# Changing a nanobody against a Sphingomonas EthD domain-containing protein

The target was an EthD domain-containing protein from Sphingomonas: MIVSVLYPNHDGAKFDASYYKAKHAELAKEIWQPERVELIEGQAPGGGAAPFALIAHFHFASPESMGQAMANPRIGELQADVPNFTDITPTIMVGRAL

The starting nanobody, numbered sequentially rather than by an antibody scheme, was: QVQLQESGGGLVQPGGSLRLSCAASGRLTDDDAASWFRQAPGKEREFVAVAFLGGRLTFYADSVQGRFTVSRDDAKNTVYLQMNSLKPEDTAVYYCAIQSLDWTYPSGPYWGQGTQVTVSA

Co-folded model of the target and the binder:
């Protein structure tokens, strides 16, 4: 079970990947208790702006652990931290590996 | 501010069924996570079930999987928990919670006052 947090890029977008890795992702690990986290900083192959500034994949060991994470009342702390690293509104997707 | 009111708790025999309702004072949208938690005496509050995407995506605690069903009726702004094959271990106060997953306009979590469920012979 995977929760994906996507930060769609746009002209003039600000994204602090160092803060994300050092602070925000650590807060998310504390709150969501994922089994594994993948952080992907976007790069365009032609050297232009990537379509996403960052993609984070949070892997959960079970449907219960993912349901508990996404229902966690402390999600408000994650939402409140977003302005500390970006002006991008994230998009959240829930999925499974095929 | 969203206010939540649970109802439908009570005393039931093992193997029985109950349906809990959670009436919300505000509009429920596909961006809301609607969940049920429970707390037995002397225990921490624990996750029971969650409905995302207006009820099209649901997850359950292992202890209730196959016995409980979370659903919602957005026209009535109400979340439901159908509890079948009840066991004494299901005895707890059940809480409804609503939390926005819309990160543009975050809100919540909002909690109800809880409804007591007692499973006893």
């Amino acid at each position: 079970m995977i929760v994906s947090v996507l930060y769609p890029n746009h002209d003039g977008a600000k994204f602090d990947a160092s803060y994300y890795k050092a602070k925000h992702a650590e807060l998310a690990k504390e709150i969501w208790q994922p089994e594994r986290v993948e952080l992907i900083e976007g790069q365009a192959p032609g050297g232009g702006a990537a379509p996403f500034a960052l993609i984070a994949h949070f892997h959960f060991a079970s449907p219960e652990s993912m349901g508990q994470a996404m229902a966690n009342p402390r999600i408000g702390e994650l939402q409140a931290d977003v302005p500390n690293f970006t002006d991008i509104t994230p998009t959240i997707m829930v999925g499974r590996a095929l | 501010q969203v206010q939540l009111q649970e109802s439908g708790g009570g005393l039931v025999q093992p193997g029985g069924s109950l349906r809990l309702s959670c009436a919300a004072s505000g509009r429920l949208t596909d961006d809301d996570a609607a969940s049920w938690f429970r707390q037995a005496p002397g225990k921490e509050r624990e996750f029971v079930a969650v409905a995302f995407l207006g009820g099209r995506l649901t997850f359950y605690a292992d202890s209730v999987q196959g016995r409980f069903t979370v659903s919602r009726d957005d026209a009535k702004n109400t979340v439901y928990l159908q509890m079948n094959s009840l066991k004494p271990e299901d005895t707890a106060v059940y809480y409804c919670a609503i939390q926005s997953l819309d990160w543009t306009y975050p809100s919540g979590p909002y909690w109800g006052q809880g409804t007591q469920v007692t499973v006893s012979a």

All structures and binding outcomes here came from computation, and none was measured.

1. Carrying tryptophan in place of Phe52 and isoleucine in place of Phe59, the nanobody was predicted to bind about as well as the start. Both positions lay in CDR2. The larger ring at 52 still rested on target Met70, while Ile59 kept target Pro63 and Met66 and traded Met1 and Val94 for Gly67. This patch seemed to accept more than one hydrophobic shape. The starting design remained the incumbent.

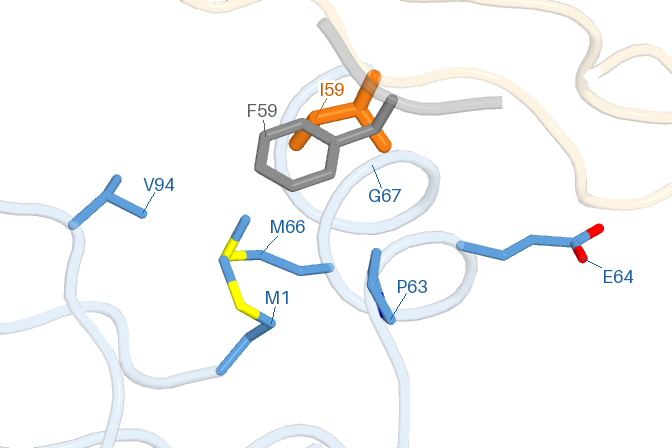
Isoleucine in place of Phe59 near target Met1, Pro63, Glu64, Met66, Gly67 and Val94, with the old side chain gray, the new one orange and target residues blue. Only one of the repeated predictions is pictured each time, with dashes for its possible hydrogen bonds; the discussion ignores those that don't recur across predictions.

2. My read on phenylalanine in place of Asp102 with threonine in place of Pro106, both in CDR3: a predicted loss in affinity. Asp102 had no steady contact, and the new ring only grazed target Gln79. Pro106 had sat against that glutamine, whereas threonine merely brushed it and Gly76. Looser packing there may have outweighed a new contact between binder Thr104 and target Thr89. Neither change was kept.

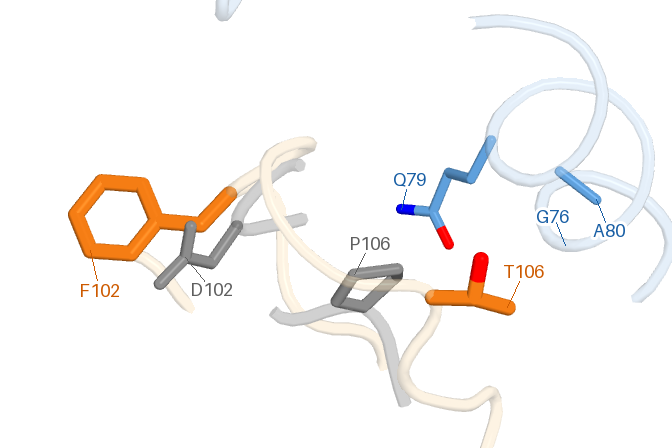
Threonine in place of Pro106 and phenylalanine in place of Asp102, near target Gly76, Gln79 and Ala80.

3. For serine in place of Thr104 with valine in place of Pro106, the computed verdict was an equivalent binder. Ser104 skimmed target Thr89 as threonine had. Val106 lay against target Gln79 and Ala80, and binder Ser107 gained a backbone hydrogen bond to Gln79. A compact nonpolar side chain could apparently stand in for proline in this pairing, but the incumbent stayed.

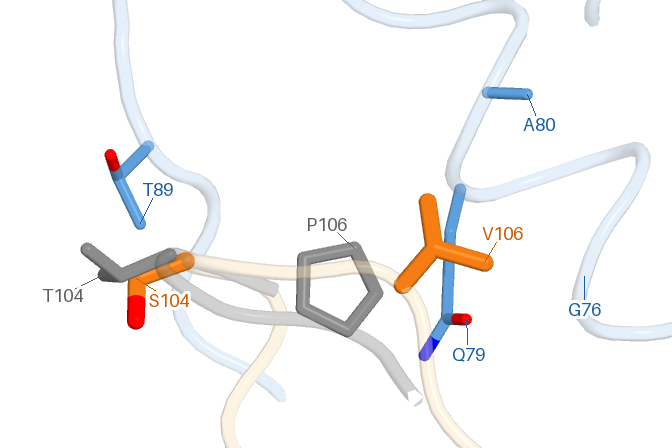
Valine in place of Pro106 and serine in place of Thr104, near target Gly76, Gln79, Ala80 and Thr89.

4. Per the model, valine in place of Ala34 probably enhanced recognition of the target. Neither side chain at this CDR1 position made steady contact with it. The gains appeared elsewhere, as binder Leu101 settled against target Ile75 and binder Asp62 against target Glu64. Valine's extra bulk may have supported the binding loops from within the nanobody. This variant became the incumbent.

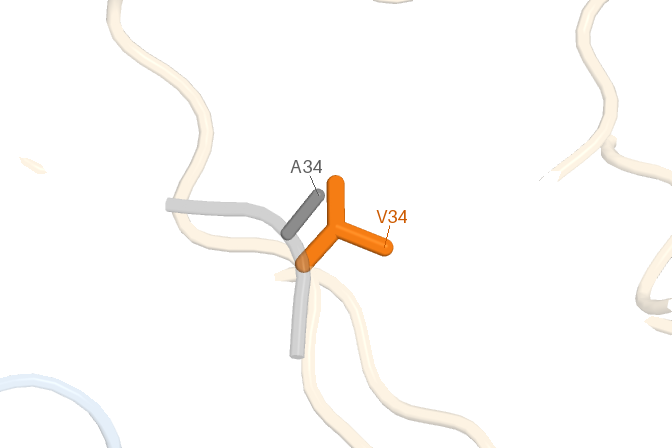
Valine in place of Ala34, with no target residue close enough to draw.

5. With valine in place of Leu57 and methionine in place of Phe59, the nanobody was predicted to bind more strongly than the incumbent. The shorter Val57 lost touch with target Val94. Met59 kept target Pro63, Met66 and Gly67 but gave up Met1. Flexible methionine may have fitted that helix better than a rigid ring, although the contacts alone did not explain the gain. Both CDR2 changes were carried forward.

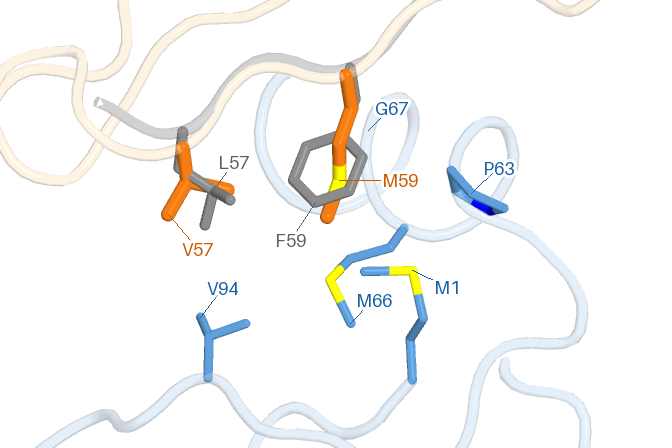
Methionine in place of Phe59 and valine in place of Leu57, near target Met1, Pro63, Met66, Gly67 and Val94.

6. My read on phenylalanine in place of Met59 with lysine in place of Tyr105: a large predicted loss in affinity. The restored ring met target Met1, Met66 and Val94, leaving Pro63 and Gly67. In CDR3, Lys105 made a backbone hydrogen bond to target Gln79, where tyrosine had no steady contact. The whole binder shifted, however, and its Val50 came away from target Gly67 and Ala71. Either change could have been responsible, and both were dropped.

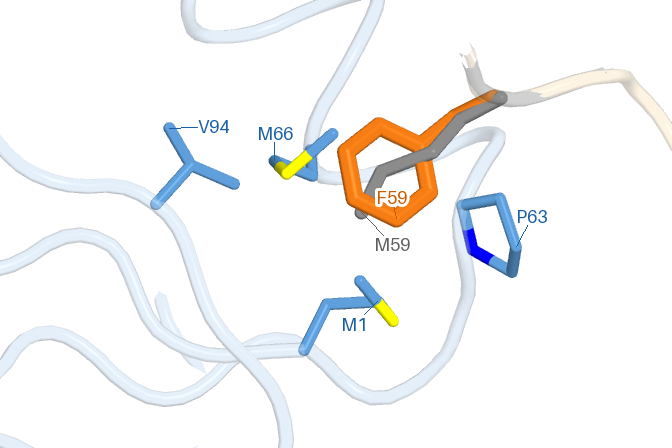
Phenylalanine in place of Met59 near target Met1, Pro63, Met66 and Val94, with the old binder laid onto the new pose.

7. For threonine in place of Phe52 with serine in place of Pro106, the computed verdict was a severely impaired binder. Phe52 had covered target Met70 and Val94, and Pro106 had leaned on target Gln79. The variant could not be placed reliably, so its contacts were unknown. Two small polar residues plausibly offered too little nonpolar surface to hold the loops against the target. The incumbent stood.

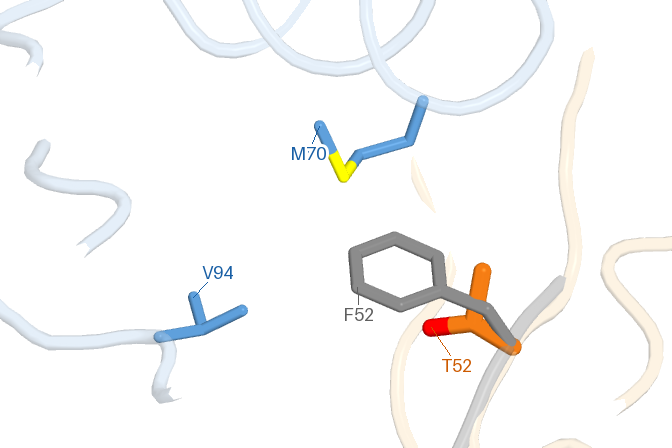
Threonine in place of Phe52 near target Met70 and Val94, with the variant laid onto the earlier design's pose.

8. Per the model, isoleucine in place of Pro109 probably left recognition intact. Either residue at this CDR3 position rested on target Pro73, suggesting that an aliphatic side chain sufficed without proline's ring. Framework Phe37 also reached target Pro73, and binder Gln99 hydrogen-bonded to the backbone of target Asn72. Those additions brought no clear benefit, and the change was not kept.

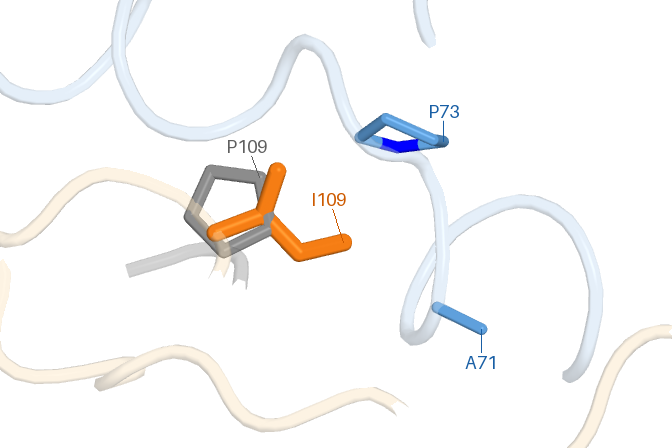
Isoleucine in place of Pro109, near target Ala71 and Pro73.

9. Carrying isoleucine in place of Phe52 and tryptophan in place of Leu53, the nanobody was predicted to be a stronger binder. Leu53 had only brushed target Val94, whereas Trp53 lay against both Met93 and Val94 on the target strand. Ile52 kept target Met70 but released Val94, which binder Val57 now reached. Binder Met59 traded target Pro63 for Met70. CDR2 seemed to cover this hydrophobic patch better with its aromatic bulk moved along one position. The pair entered the incumbent and shared the credit.

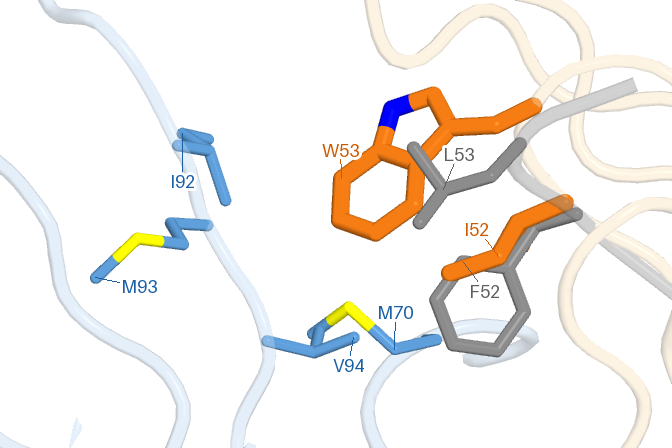
Isoleucine in place of Phe52 and tryptophan in place of Leu53, near target Met70, Ile92, Met93 and Val94.

10. My read on lysine in place of Pro106: a loss in predicted affinity. Proline's close contact with target Gln79 gave way to glancing contact with Gln79 and Ala80. A long, charged, flexible chain was probably a poor substitute for the compact ring. Binder Gln99 gained a hydrogen bond to the backbone of target Ala71, and binder Thr104 met target Thr89, but these did not compensate, and proline stayed.

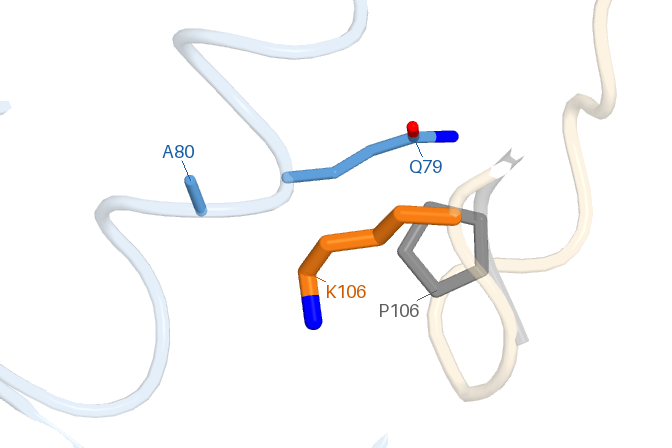
Lysine in place of Pro106, near target Gln79 and Ala80.

11. For leucine in place of Pro106, the computed verdict was a much weaker binder. Leucine still sat against target Gln79, so the contacts did not explain the drop. Since valine had been tolerated in round 3, albeit in a different background, compactness or loop shape may have mattered more here than hydrophobicity alone. The incumbent was unchanged.

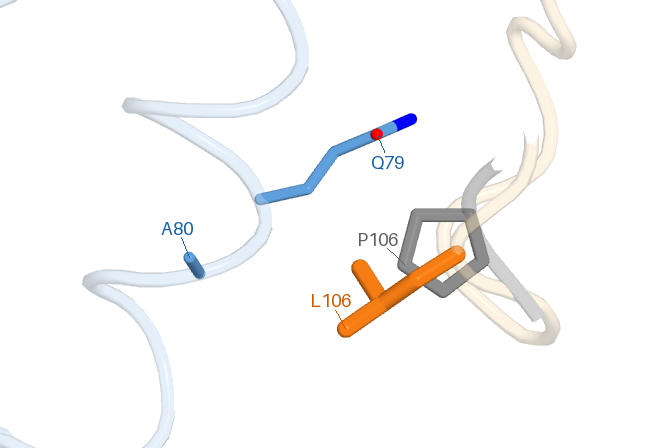
Leucine in place of Pro106, near target Gln79 and Ala80.

12. Per the model, threonine in place of Asp102 with tyrosine in place of Pro109 probably impaired recognition. Thr102 grazed target Gln79 as aspartate had, along with Thr89 and Pro90. Tyr109 kept target Pro73 and hydrogen-bonded to the backbone of Ala71. Meanwhile, binder Ile52, Pro106 and Trp111 lost their packing against target Met70, Gln79 and Pro73, respectively. New polar contacts apparently did not repay that loss, and the pair was discarded.

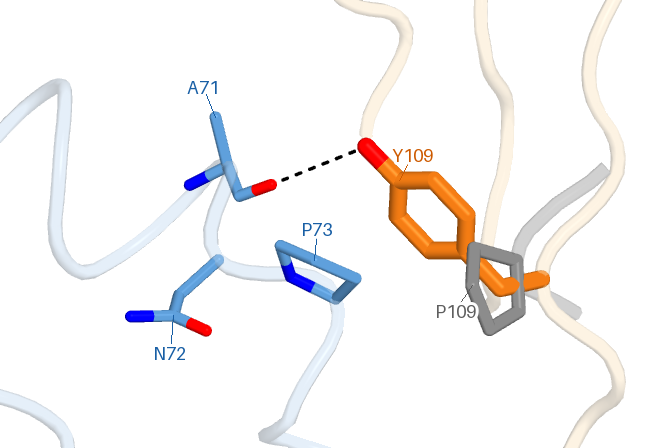
Tyrosine in place of Pro109, near target Ala71, Asn72 and Pro73.

13. With phenylalanine in place of Ile52 and threonine in place of Leu101, the nanobody was predicted to bind far more weakly. Position 52 kept target Met70, but in CDR3 the shorter, polar Thr101 left target Ile75 and scarcely reached Ile92. Binder Trp53, Val57 and Met59 also lost target Met93, Val94 and Met70, respectively. Crowding in CDR2 and the missing leucine were both plausible causes. Neither change was kept.

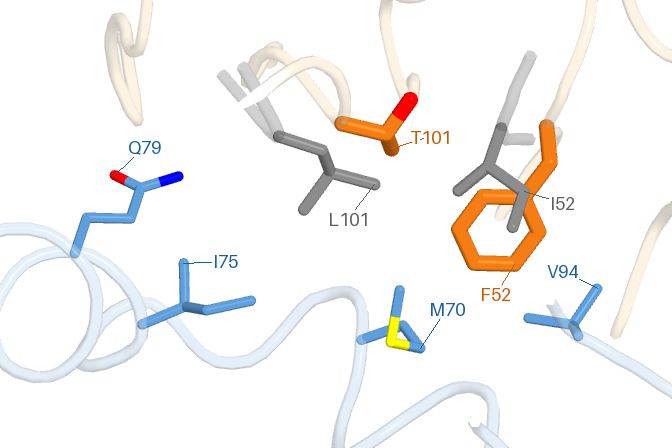
Phenylalanine in place of Ile52 and threonine in place of Leu101, near target Met70, Ile75, Gln79 and Val94.

14. My read on threonine in place of Val50 with tyrosine in place of Asp102: a steep predicted loss in affinity. In CDR2, Val50 had sat against target Gly67 and Ala71, while Asp102 in CDR3 had only skimmed target Gln79. No trustworthy arrangement emerged for the variant. Threonine resembles valine in shape, so burying its hydroxyl may have been costly, but the bulky tyrosine could also have been responsible. The incumbent stayed.

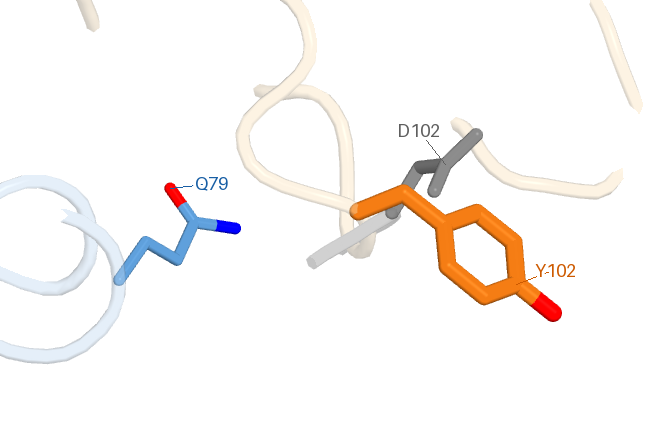
Tyrosine in place of Asp102 near target Gln79, with the variant laid onto the earlier design's pose.

15. For alanine in place of Val50 with threonine in place of Val57, the computed verdict was a badly impaired binder. Ala50 no longer reached target Gly67 and Ala71, and Thr57 lost target Val94. Binder Trp53 and Met59 also came off target Met93 and Met70, respectively. Trimming one valine and making the other polar seemed to loosen much of the CDR2 face, so both valines remained.

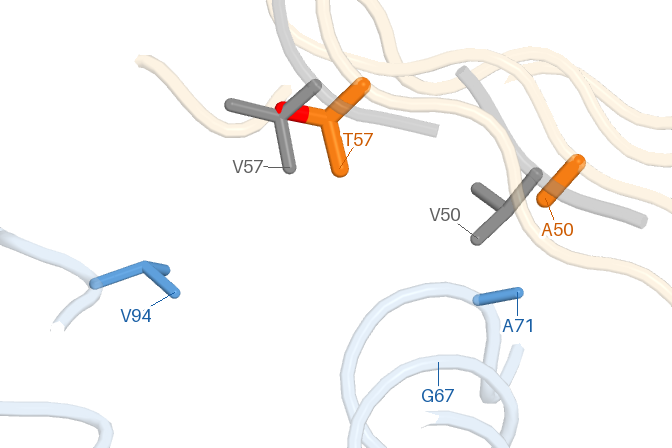
Alanine in place of Val50 and threonine in place of Val57, near target Gly67, Ala71 and Val94.

16. Per the model, phenylalanine in place of Leu101 probably made no real difference to recognition. The ring kept target Ile75 and extended to Met70, while binder Ile52 lost that methionine. Binder Thr104 also gained a hydrogen bond to target Thr89. Hydrophobic coverage appeared to have been redistributed rather than increased, and the incumbent kept its leucine.

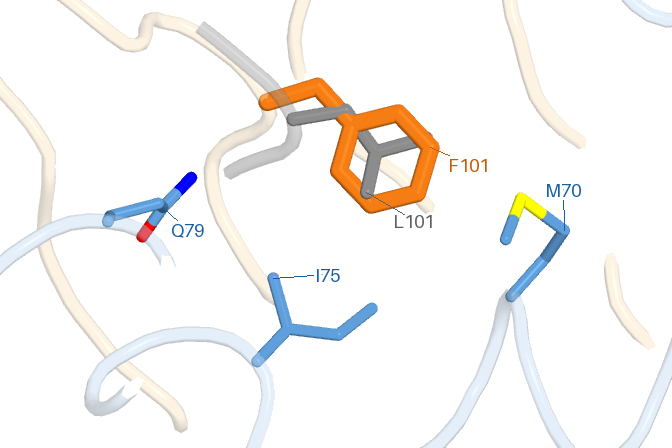
Phenylalanine in place of Leu101, near target Met70, Ile75 and Gln79.

The best design came from round 9 and was predicted to bind far better than the start. It carried Val34, Ile52, Trp53, Val57 and Met59: QVQLQESGGGLVQPGGSLRLSCAASGRLTDDDAVSWFRQAPGKEREFVAVAIWGGRVTMYADSVQGRFTVSRDDAKNTVYLQMNSLKPEDTAVYYCAIQSLDWTYPSGPYWGQGTQVTVSA

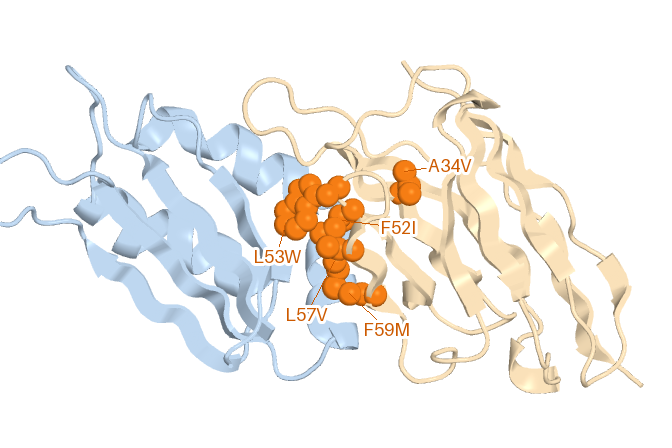
The final complex, with the target pale blue, the binder pale orange and side chains that differ from the start as orange spheres.

The predictions favored a close-fitting, largely hydrophobic binder face. In CDR2, that meant Val50 against the target's small Gly67 and Ala71, aliphatic Ile52 on target Met70, and flexible Met59 along the same helix. Aromatic Trp53 and nonpolar Val57 covered the target strand at Met93 and Val94. All of these were tested in pairs, so their individual contributions remained uncertain. Only Val34 improved predicted binding as a single change, and it did so without steady target contact.

In CDR3, the predictions favored a sizeable hydrophobic residue at 101, leucine or phenylalanine, against target Ile75. They also favored proline at 106, or possibly valine, against target Gln79, and proline or isoleucine at 109 against target Pro73. Binder Trp103 spanned target Ile75, Gln79, Val82, Pro90 and Ile92, while framework Phe37, Phe47 and Trp111 lined the target stretch from Gly67 to Pro73, though none of these aromatics was varied.

The predictions argued against lysine or leucine at binder position 106 and, on paired evidence only, against smaller or polar replacements for Val50, Ile52, Val57 and Leu101. Extra hydrogen bonds accompanied none of the improvements, so the models favored keeping the nonpolar packing intact over adding polar contacts.